Substitutions in a minibinder against a peptidase A1 domain-containing protein

The target is a peptidase A1 domain-containing protein from Enterobacteriaceae.

Target sequence: MGLNALKKMGMLWNRAVLLSGAIMLFSGSVFAEKVSCPDVLTINAKNYRMYYADVFVGPPSERASLLPDTDDEMVWTLQDSQDYAKAHNTSMFLVCHYKGTDKTITVRVPVTAKKCTVWFESANNHDHGDCE

Starting binder sequence: EEYREEYKEARELKEIAEAEGKKEGLSVRLAPFYRVVDVEDDGKTKYFYFPFWSDDEKKYYDVVVRVDENGNPTITIEPA

Structure prediction before any mutation:
């Protein structure tokens, strides 16, 4: 095993590393599951814009609301509530509310989601809500 | 983004529940969520449920805050 054999293996290893890098690109760790409130709800050809959302542990009819992390931001860190939901064989839900109607959209929060956020888009005068 | 008034009430009650638990010698971390159930008899009495994990028993309990029609809280702890 001479020095030249080690150099040849090093060059081939470098090419194999490039191929291994390409394989890693389809890993599920690159694709975070994200769910969002629809920005617009259409009922009978009339459009309603999203203006806030709530996060629940379990079905929303049970009214188990998640408190935002702080007093003044619509940000929810999900770890503790995901642990609770798993222990009780239930899911978390994002409930989307629309200005001018009582109709809502309920979206199941993926078990992999770590945070929900509601934020205001001033350019379009409505809020956005998502969990990922 | 809009911060709901219900969150403010629940956060205040959670702080009260934690303080009462500490007085009774409980070392508990309340979960960041709550459940509201109205008492239909008077339509004004509310129950707030704050679940917590007991490390000693490896299970969930609820700290239950009953708010009467005058706004007076009463606190109990129940198995979840």
């Amino acid at each position: 095993m001479g020095l030249n054999a080690l150099k040849k293996m090093g060059m081939l290893w470098n090419r194999a590393v490039l191929l291994s890098g390409a394989i890693m690109l389809f890993s599920g760790s690159v694709f975070a599951e994200k769910v969002s409130c629809p920005d617009v709800l259409t009922i009978n050809a009339k459009n309603y814009r999203m203006y806030y959302a709530d996060v629940f542990v379990g079905p929303p009819s049970e009214r188990a609301s998640l408190l935002p992390d702080t007093d003044d931001e619509m940000v929810w860190t999900l770890q503790d509530s995901q642990d609770y939901a798993k222990a009780h064989n239930t899911s978390m839900f994002l409930v989307c509310h629309y200005k001018g109607t009582d109709k809502t959209i309920t979206v199941r929060v993926p078990v992999t989601a770590k945070k929900c956020t509601v934020w205001f888009e001033s350019a379009n005068n409505h809020d956005h809500g998502d969990c990922e | 983004e809009e911060y709901r008034e219900e969150y403010k009430e629940a956060r205040e009650l959670k702080e009260i529940a934690e303080a009462e638990g500490k007085k009774e010698g409980l070392s508990v971390r309340l979960a960041p969520f709550y459940r509201v159930v109205d008492v239909e008899d008077d339509g004004k009495t509310k129950y707030f449920y704050f679940p917590f994990w007991s490390d000693d028993e490896k299970k969930y309990y609820d700290v239950v805050v009953r708010v009467d029609e005058n706004g007076n809280p009463t606190i109990t702890i129940e198995p979840a």

Every structure here is predicted, and every outcome is computed from those structures rather than measured.

1. The first design makes the substitution A80Q at the binder's C-terminus, where alanine has no lasting contact with the target. It is predicted to bind better than the starting binder. The glutamine hydrogen-bonds to the target's Y84 and H88 and rests against Y84, so its longer, polar side chain probably reaches partners that alanine cannot. This design becomes the parent, the best so far and the one on which further substitutions are made.

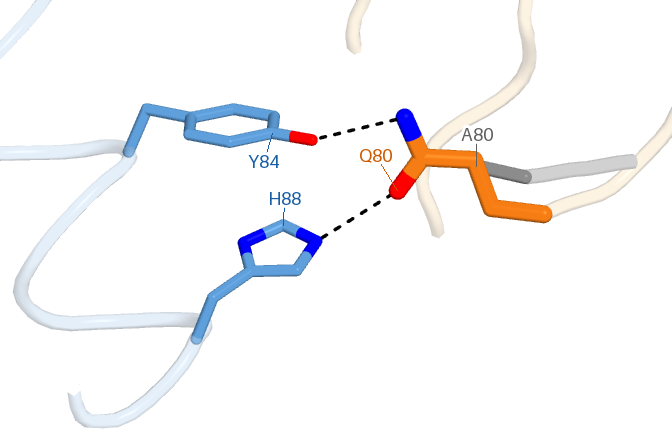
A80Q by the target's Y84 and H88, with the old binder laid onto the new pose, the old side chain gray, the new one orange and target residues blue. Here and below, any dashes link polar atoms that lie close in one sampled model; only those that persist from model to model count as bonds in the text.

2. P32G/F33L changes neighboring residues in a binder loop. The proline touches the target's L66 and D80 and shares a backbone hydrogen bond with its L67, while the phenylalanine lies among the target's V57, L66, S81 and Y84. The pair outperforms the parent in silico and is carried forward. The binder shifts position: G32 keeps the backbone bond, and L33 meets the target's V57, A64 and Y84. Binder A10 now touches target L67, and binder D38 forms a salt bridge with target R63. A more flexible, less bulky loop may allow a better fit, though neither substitution can be credited alone.

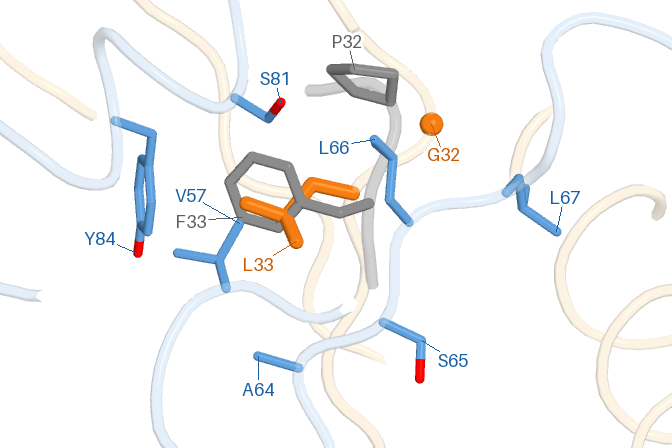
P32G/F33L with the target's V57, A64 to L67, S81 and Y84.

3. Next is Y3R/A31V. Y3, in the binder's first helix, leans on target M74, and loop residue A31 only grazes target D80. This design scores below the parent. The arginine forms a salt bridge with target D54 and a hydrogen bond with target S65, and the valine meets the target's S81 and Y84. Binder D38, however, loses its bridge to target R63, which may help outweigh those additions.

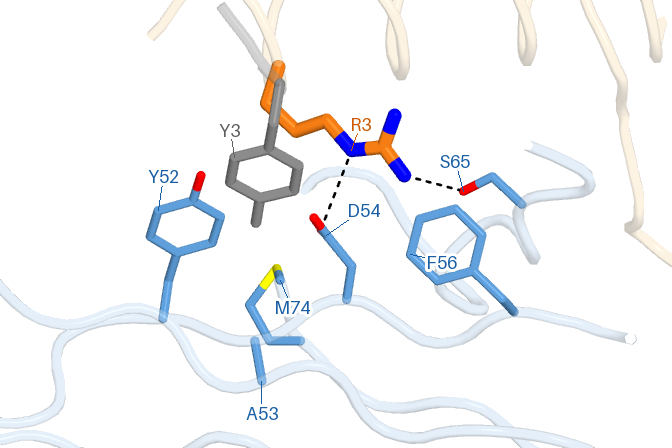
Y3R among target residues including Y52, D54, S65 and M74.

4. Y34W enlarges a ring on the binder's first strand, where tyrosine lies against the target's S65 and L67 and makes a backbone hydrogen bond with S65. The result is a predicted loss. Tryptophan keeps the same local contacts, but the bridge from binder D38 to target R63 disappears. Perhaps the larger ring nudges the strand out of place.

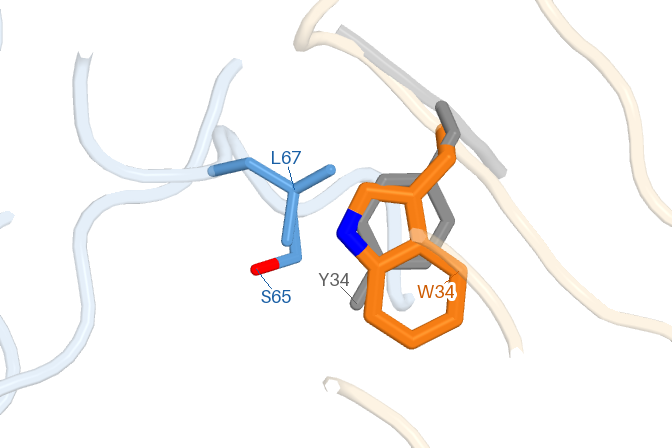
Y34W beside the target's S65 and L67.

5. L33K replaces the loop leucine that contacts the target's V57, A64 and Y84. It is predicted to bind far worse. The lysine sits among the target's V57, L66 and Y84, where partly burying a charge is probably costly. Salt bridges also vanish elsewhere, from binder E6 and D38 to target R63 and from binder R29 to target D80.

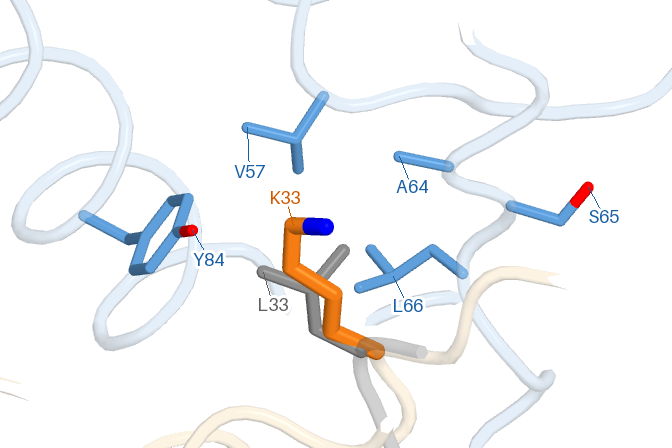
L33K with the target's V57, A64, S65, L66 and Y84.

6. In the first helix, E6F exchanges a glutamate that forms a salt bridge with target R63. The design underperforms in silico. Phenylalanine finds target Y52 instead, and among other rearrangements binder A10 leaves target L67. The new aromatic contact apparently does not repay the lost charge pair.

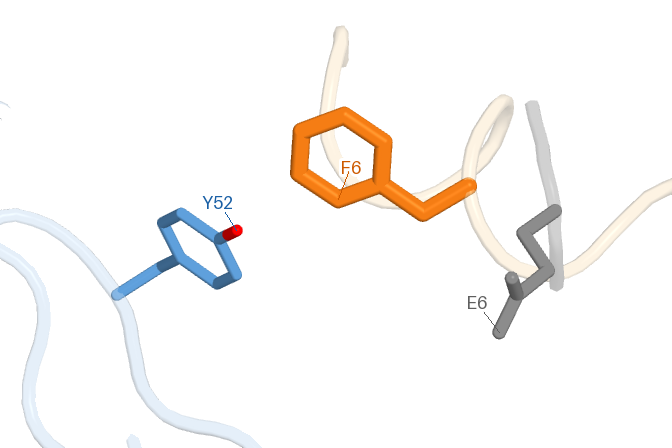
E6F near the target's Y52, with the old binder laid onto the new pose.

7. E6Y puts tyrosine in place of that same partner of target R63. It scores below the parent. The tyrosine finds no stable hold on the target, and binder R11 loses its salt bridge to target D71. With both aromatic residues falling short, the negative charge looks like the useful feature here.

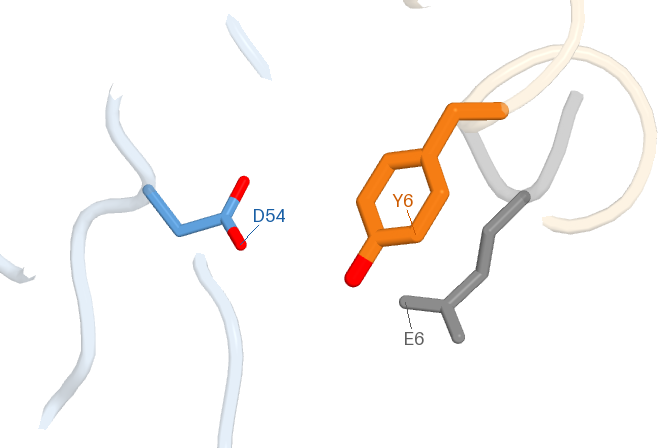
E6Y and the target's D54, with the old binder laid onto the new pose.

8. K14R/Y34S alters a helix lysine that just brushes target L67, along with the strand tyrosine covering the target's S65 and L67. Together they are predicted to destabilize the complex. The arginine settles against L67, but the serine keeps only the backbone bond to S65, and binder E6 and R29 lose their salt bridges. The missing ring is a plausible cause, although this design does not isolate it.

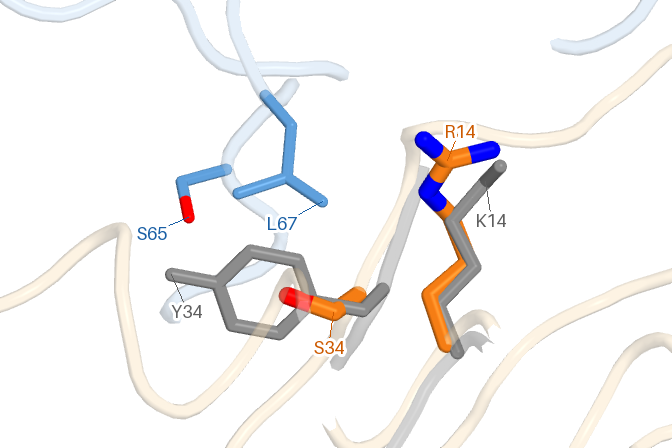
K14R/Y34S beside the target's S65 and L67.

9. G21V changes a glycine in the first helix that makes no steady contact with the target. The outcome is a predicted gain, and this design becomes the parent. Valine does not touch the target either. Elsewhere, binder A31 gains a backbone hydrogen bond to target S81 and contact with target Y84, and binder V36 gains a backbone bond to target R63. Binder G32 gives up its bond to target L67, and binder L33 leaves target A64. The effect seems indirect, perhaps from firming up the helix or its packing within the binder.

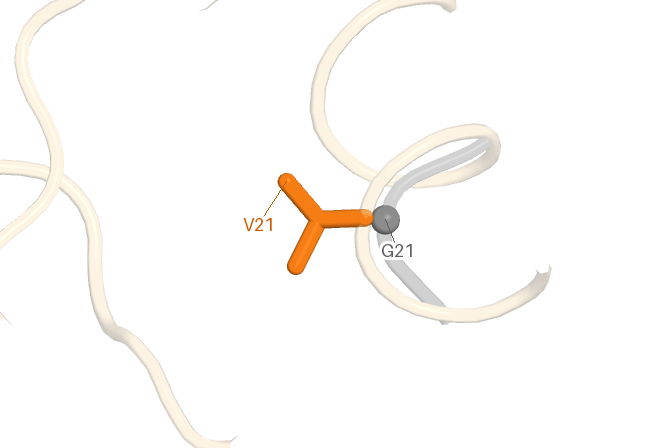
G21V, with no target residue close enough to be drawn.

10. A31V/K59R replaces the alanine that now bonds to target S81 and touches target Y84, plus a third-strand lysine with no regular target partner. It scores far below the new parent. The valine keeps Y84 but loses the backbone bond, and the arginine stays unengaged. Binder V36 and D38 both let go of target R63, although binder G32 regains target L67. Crowding at position 31 is a likely explanation, but K59R may contribute.

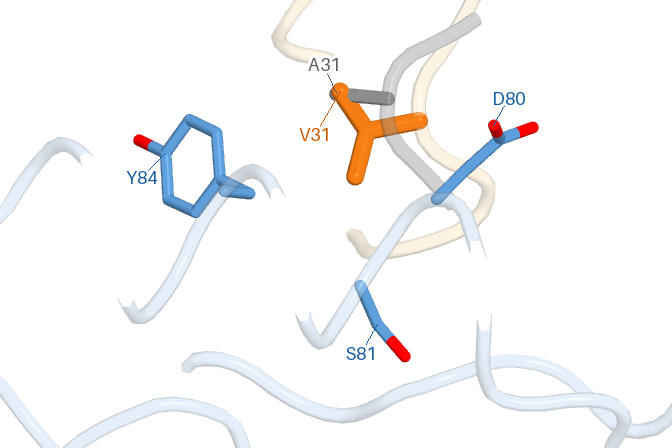
A31V by the target's D80, S81 and Y84.

11. Y3R now comes alone, in a parent where the tyrosine rests on target Y52. The design is predicted to bind worse. Arginine again pairs with target D54 and hydrogen-bonds to target S65, while binder V36 detaches from target R63 and binder Q80 no longer lies against target Y84. An attractive local salt bridge seems to come at the expense of the fit farther away.

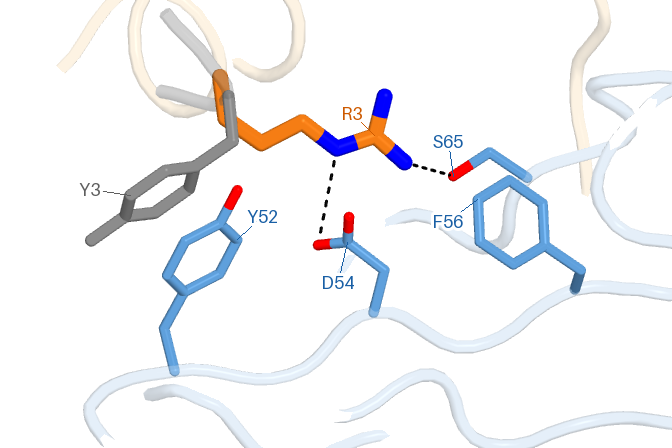
Y3R with the target's Y52, D54, F56 and S65.

12. Y3R/L33M changes that tyrosine on target Y52 together with the leucine on the target's V57 and Y84. This combination underperforms the parent in silico. The arginine again engages the target's D54 and S65, and the methionine adds the target's A64, L66 and S81 to the leucine's contacts. Yet binder Y7 loses its hydrogen bond to D54, and binder E6 its salt bridge. The arginine may be competing with Y7, though the two substitutions' effects cannot be separated.

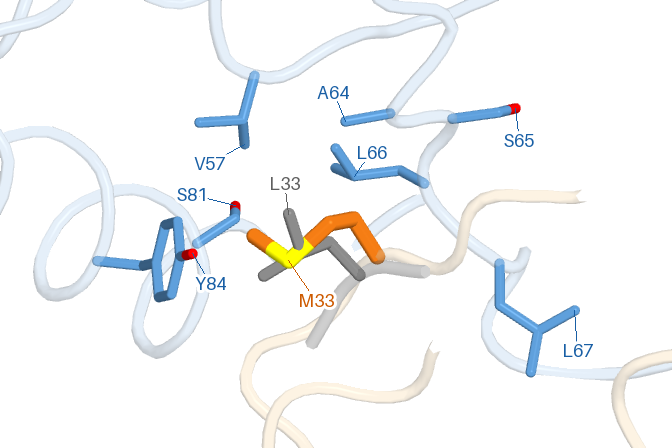
L33M among the target's V57, A64 to L67, S81 and Y84.

13. E2S/L33M again replaces the leucine on the target's V57 and Y84, this time with a helix glutamate that has no persistent target contact. A predicted loss follows. The serine stays out of the interface, and the methionine spreads as before, while binder V36 and D38 lose target R63. Methionine is never tested alone, but its wider reach may disturb the adjoining strand.

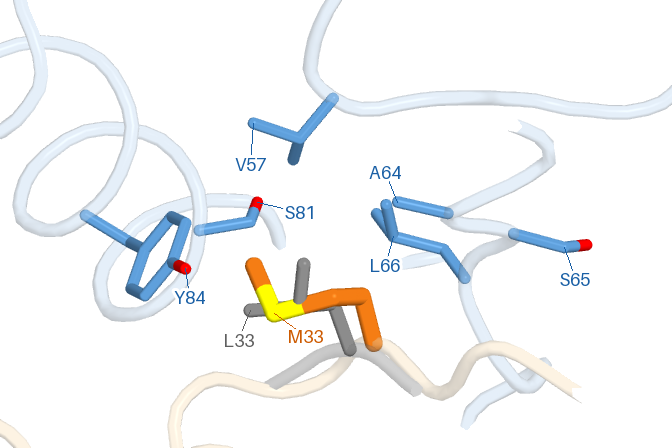
L33M with the target's V57, A64 to L66, S81 and Y84.

14. Y34K puts lysine where the strand tyrosine lies over the target's S65 and L67. It is predicted to destabilize the complex severely. The lysine retains the backbone bond to S65 and touches L67, but no longer nestles against S65. Binder A31 loses the target's S81 and Y84, and binder E6 loses its salt bridge. A flexible, charged chain is probably a poor stand-in for a flat ring beside a leucine.

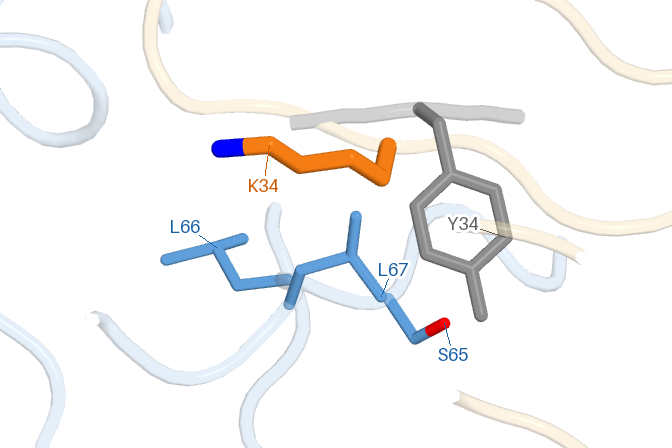
Y34K beside the target's S65, L66 and L67.

15. R11K/A31L involves both helix and loop. The arginine forms a salt bridge with target D71 and hydrogen-bonds to the backbone of the target's P68 and T70, while the alanine engages the target's S81 and Y84. The design scores below the parent. Lysine preserves the salt bridge but not the hydrogen bonds, and leucine touches the target's D80 and Y84 without bonding to S81. Either loss could be responsible, and lysine lacks the forked end that lets arginine serve several partners in one plane.

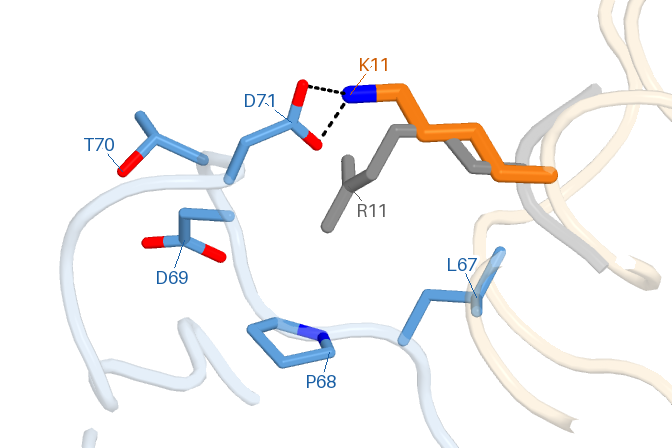
R11K along the target's loop from L67 to D71.

16. Y7K replaces a helix tyrosine that hydrogen-bonds to target D54 and lies against the target's L67 and P68. Predicted binding is essentially unchanged, and the parent stays. The lysine forms a salt bridge with D54, hydrogen-bonds to the target's S65 and the backbone of its L66, and still touches L67. These polar contacts seem to compensate for the ring.

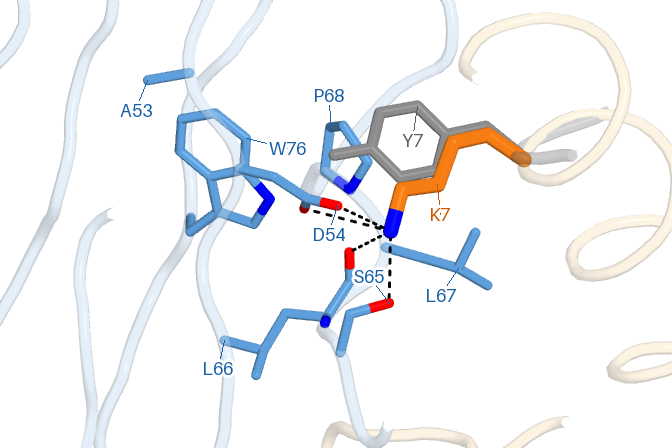
Y7K among target residues including D54, S65, L66, L67 and P68.

17. R35D reverses a charge on the first strand, where arginine rests against the target's R63 and A64. The design is predicted to bind worse. Aspartate only skims the target's E62, R63 and A64, and binder V36 loses its backbone bond to R63. The short, charged side chain probably offers too little nonpolar surface, and target E62 may repel it.

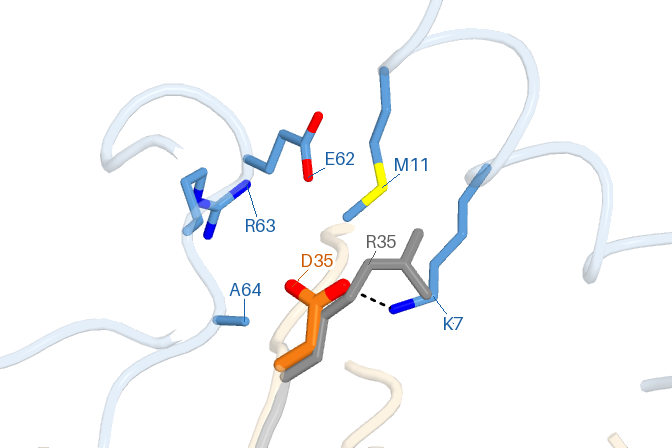
R35D near target residues including E62, R63 and A64, with the old binder laid onto the new pose.

18. A31I changes only the loop alanine that bonds to the backbone of target S81 and touches target Y84. It underperforms in silico. Isoleucine contacts the target's D80 and Y84, but the S81 bond is gone, as are the bridges from binder E6 and D38 to target R63. This single substitution supports the idea that bulk here keeps the two backbones apart.

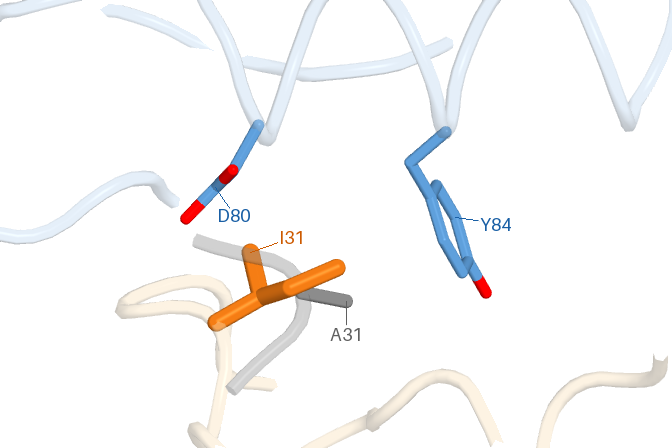
A31I by the target's D80 and Y84, with the old binder laid onto the new pose.

19. R35V substitutes valine for the strand arginine lying along the target's R63 and A64. It scores about level with the parent and is not carried forward. Valine keeps the contact with A64, and binder V36 keeps its backbone bond. The positive charge therefore seems dispensable when the replacement suits a strand and supplies some nonpolar contact.

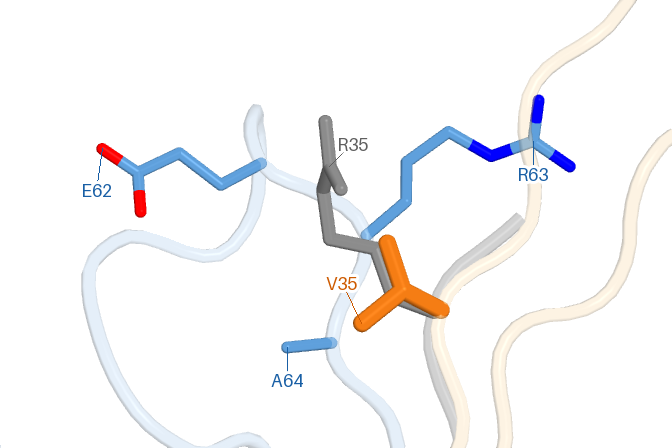
R35V with the target's E62, R63 and A64.

The best design overall is the ninth, which carries G21V/P32G/F33L/A80Q and is predicted to bind far better than the starting binder.

Final sequence: EEYREEYKEARELKEIAEAEVKKEGLSVRLAGLYRVVDVEDDGKTKYFYFPFWSDDEKKYYDVVVRVDENGNPTITIEPQ

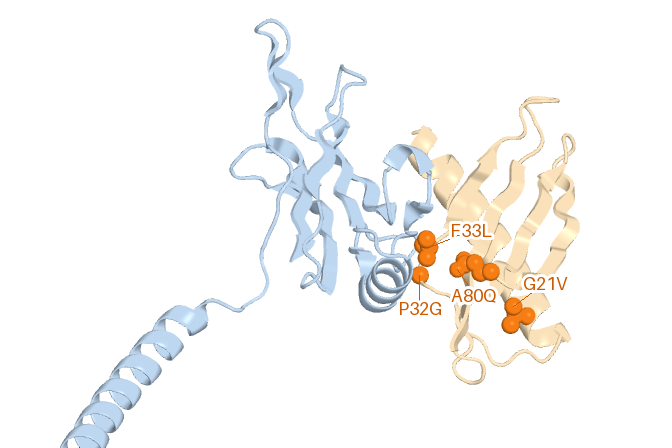
The final complex, with the target pale blue, the binder pale orange and side chains that differ from the start as orange spheres.

For this target, the predictions favor a binder strand that hydrogen-bonds through the backbone of Y34 and V36 to the target's S65 and R63. Tyrosine fares best of the residues tried at binder position 34, while position 35 accepts arginine or valine but not aspartate. Acidic residues at binder positions 6 and 38 pair with target R63, and many lower-scoring designs lose at least one of these bridges.

Around the target's Y84, the predictions favor a small alanine at binder position 31, glycine and leucine together at 32 and 33, and a hydrogen-bonding glutamine at 80. Binder P51 and Y60 also meet Y84, and binder R29 pairs with target D80, though none of these is varied. On the binder's helix, tyrosine is preferred to arginine at 3, either tyrosine or lysine at 7 serves target D54, and arginine at 11 holds the target's loop around D71. Valine at 21 helps from outside the interface.

The changes to avoid, by these predictions, are lysine at binder position 33 or 34, larger side chains at 31 and aromatic residues at 6. A new local contact often fails to pay when established backbone bonds and salt bridges give way elsewhere.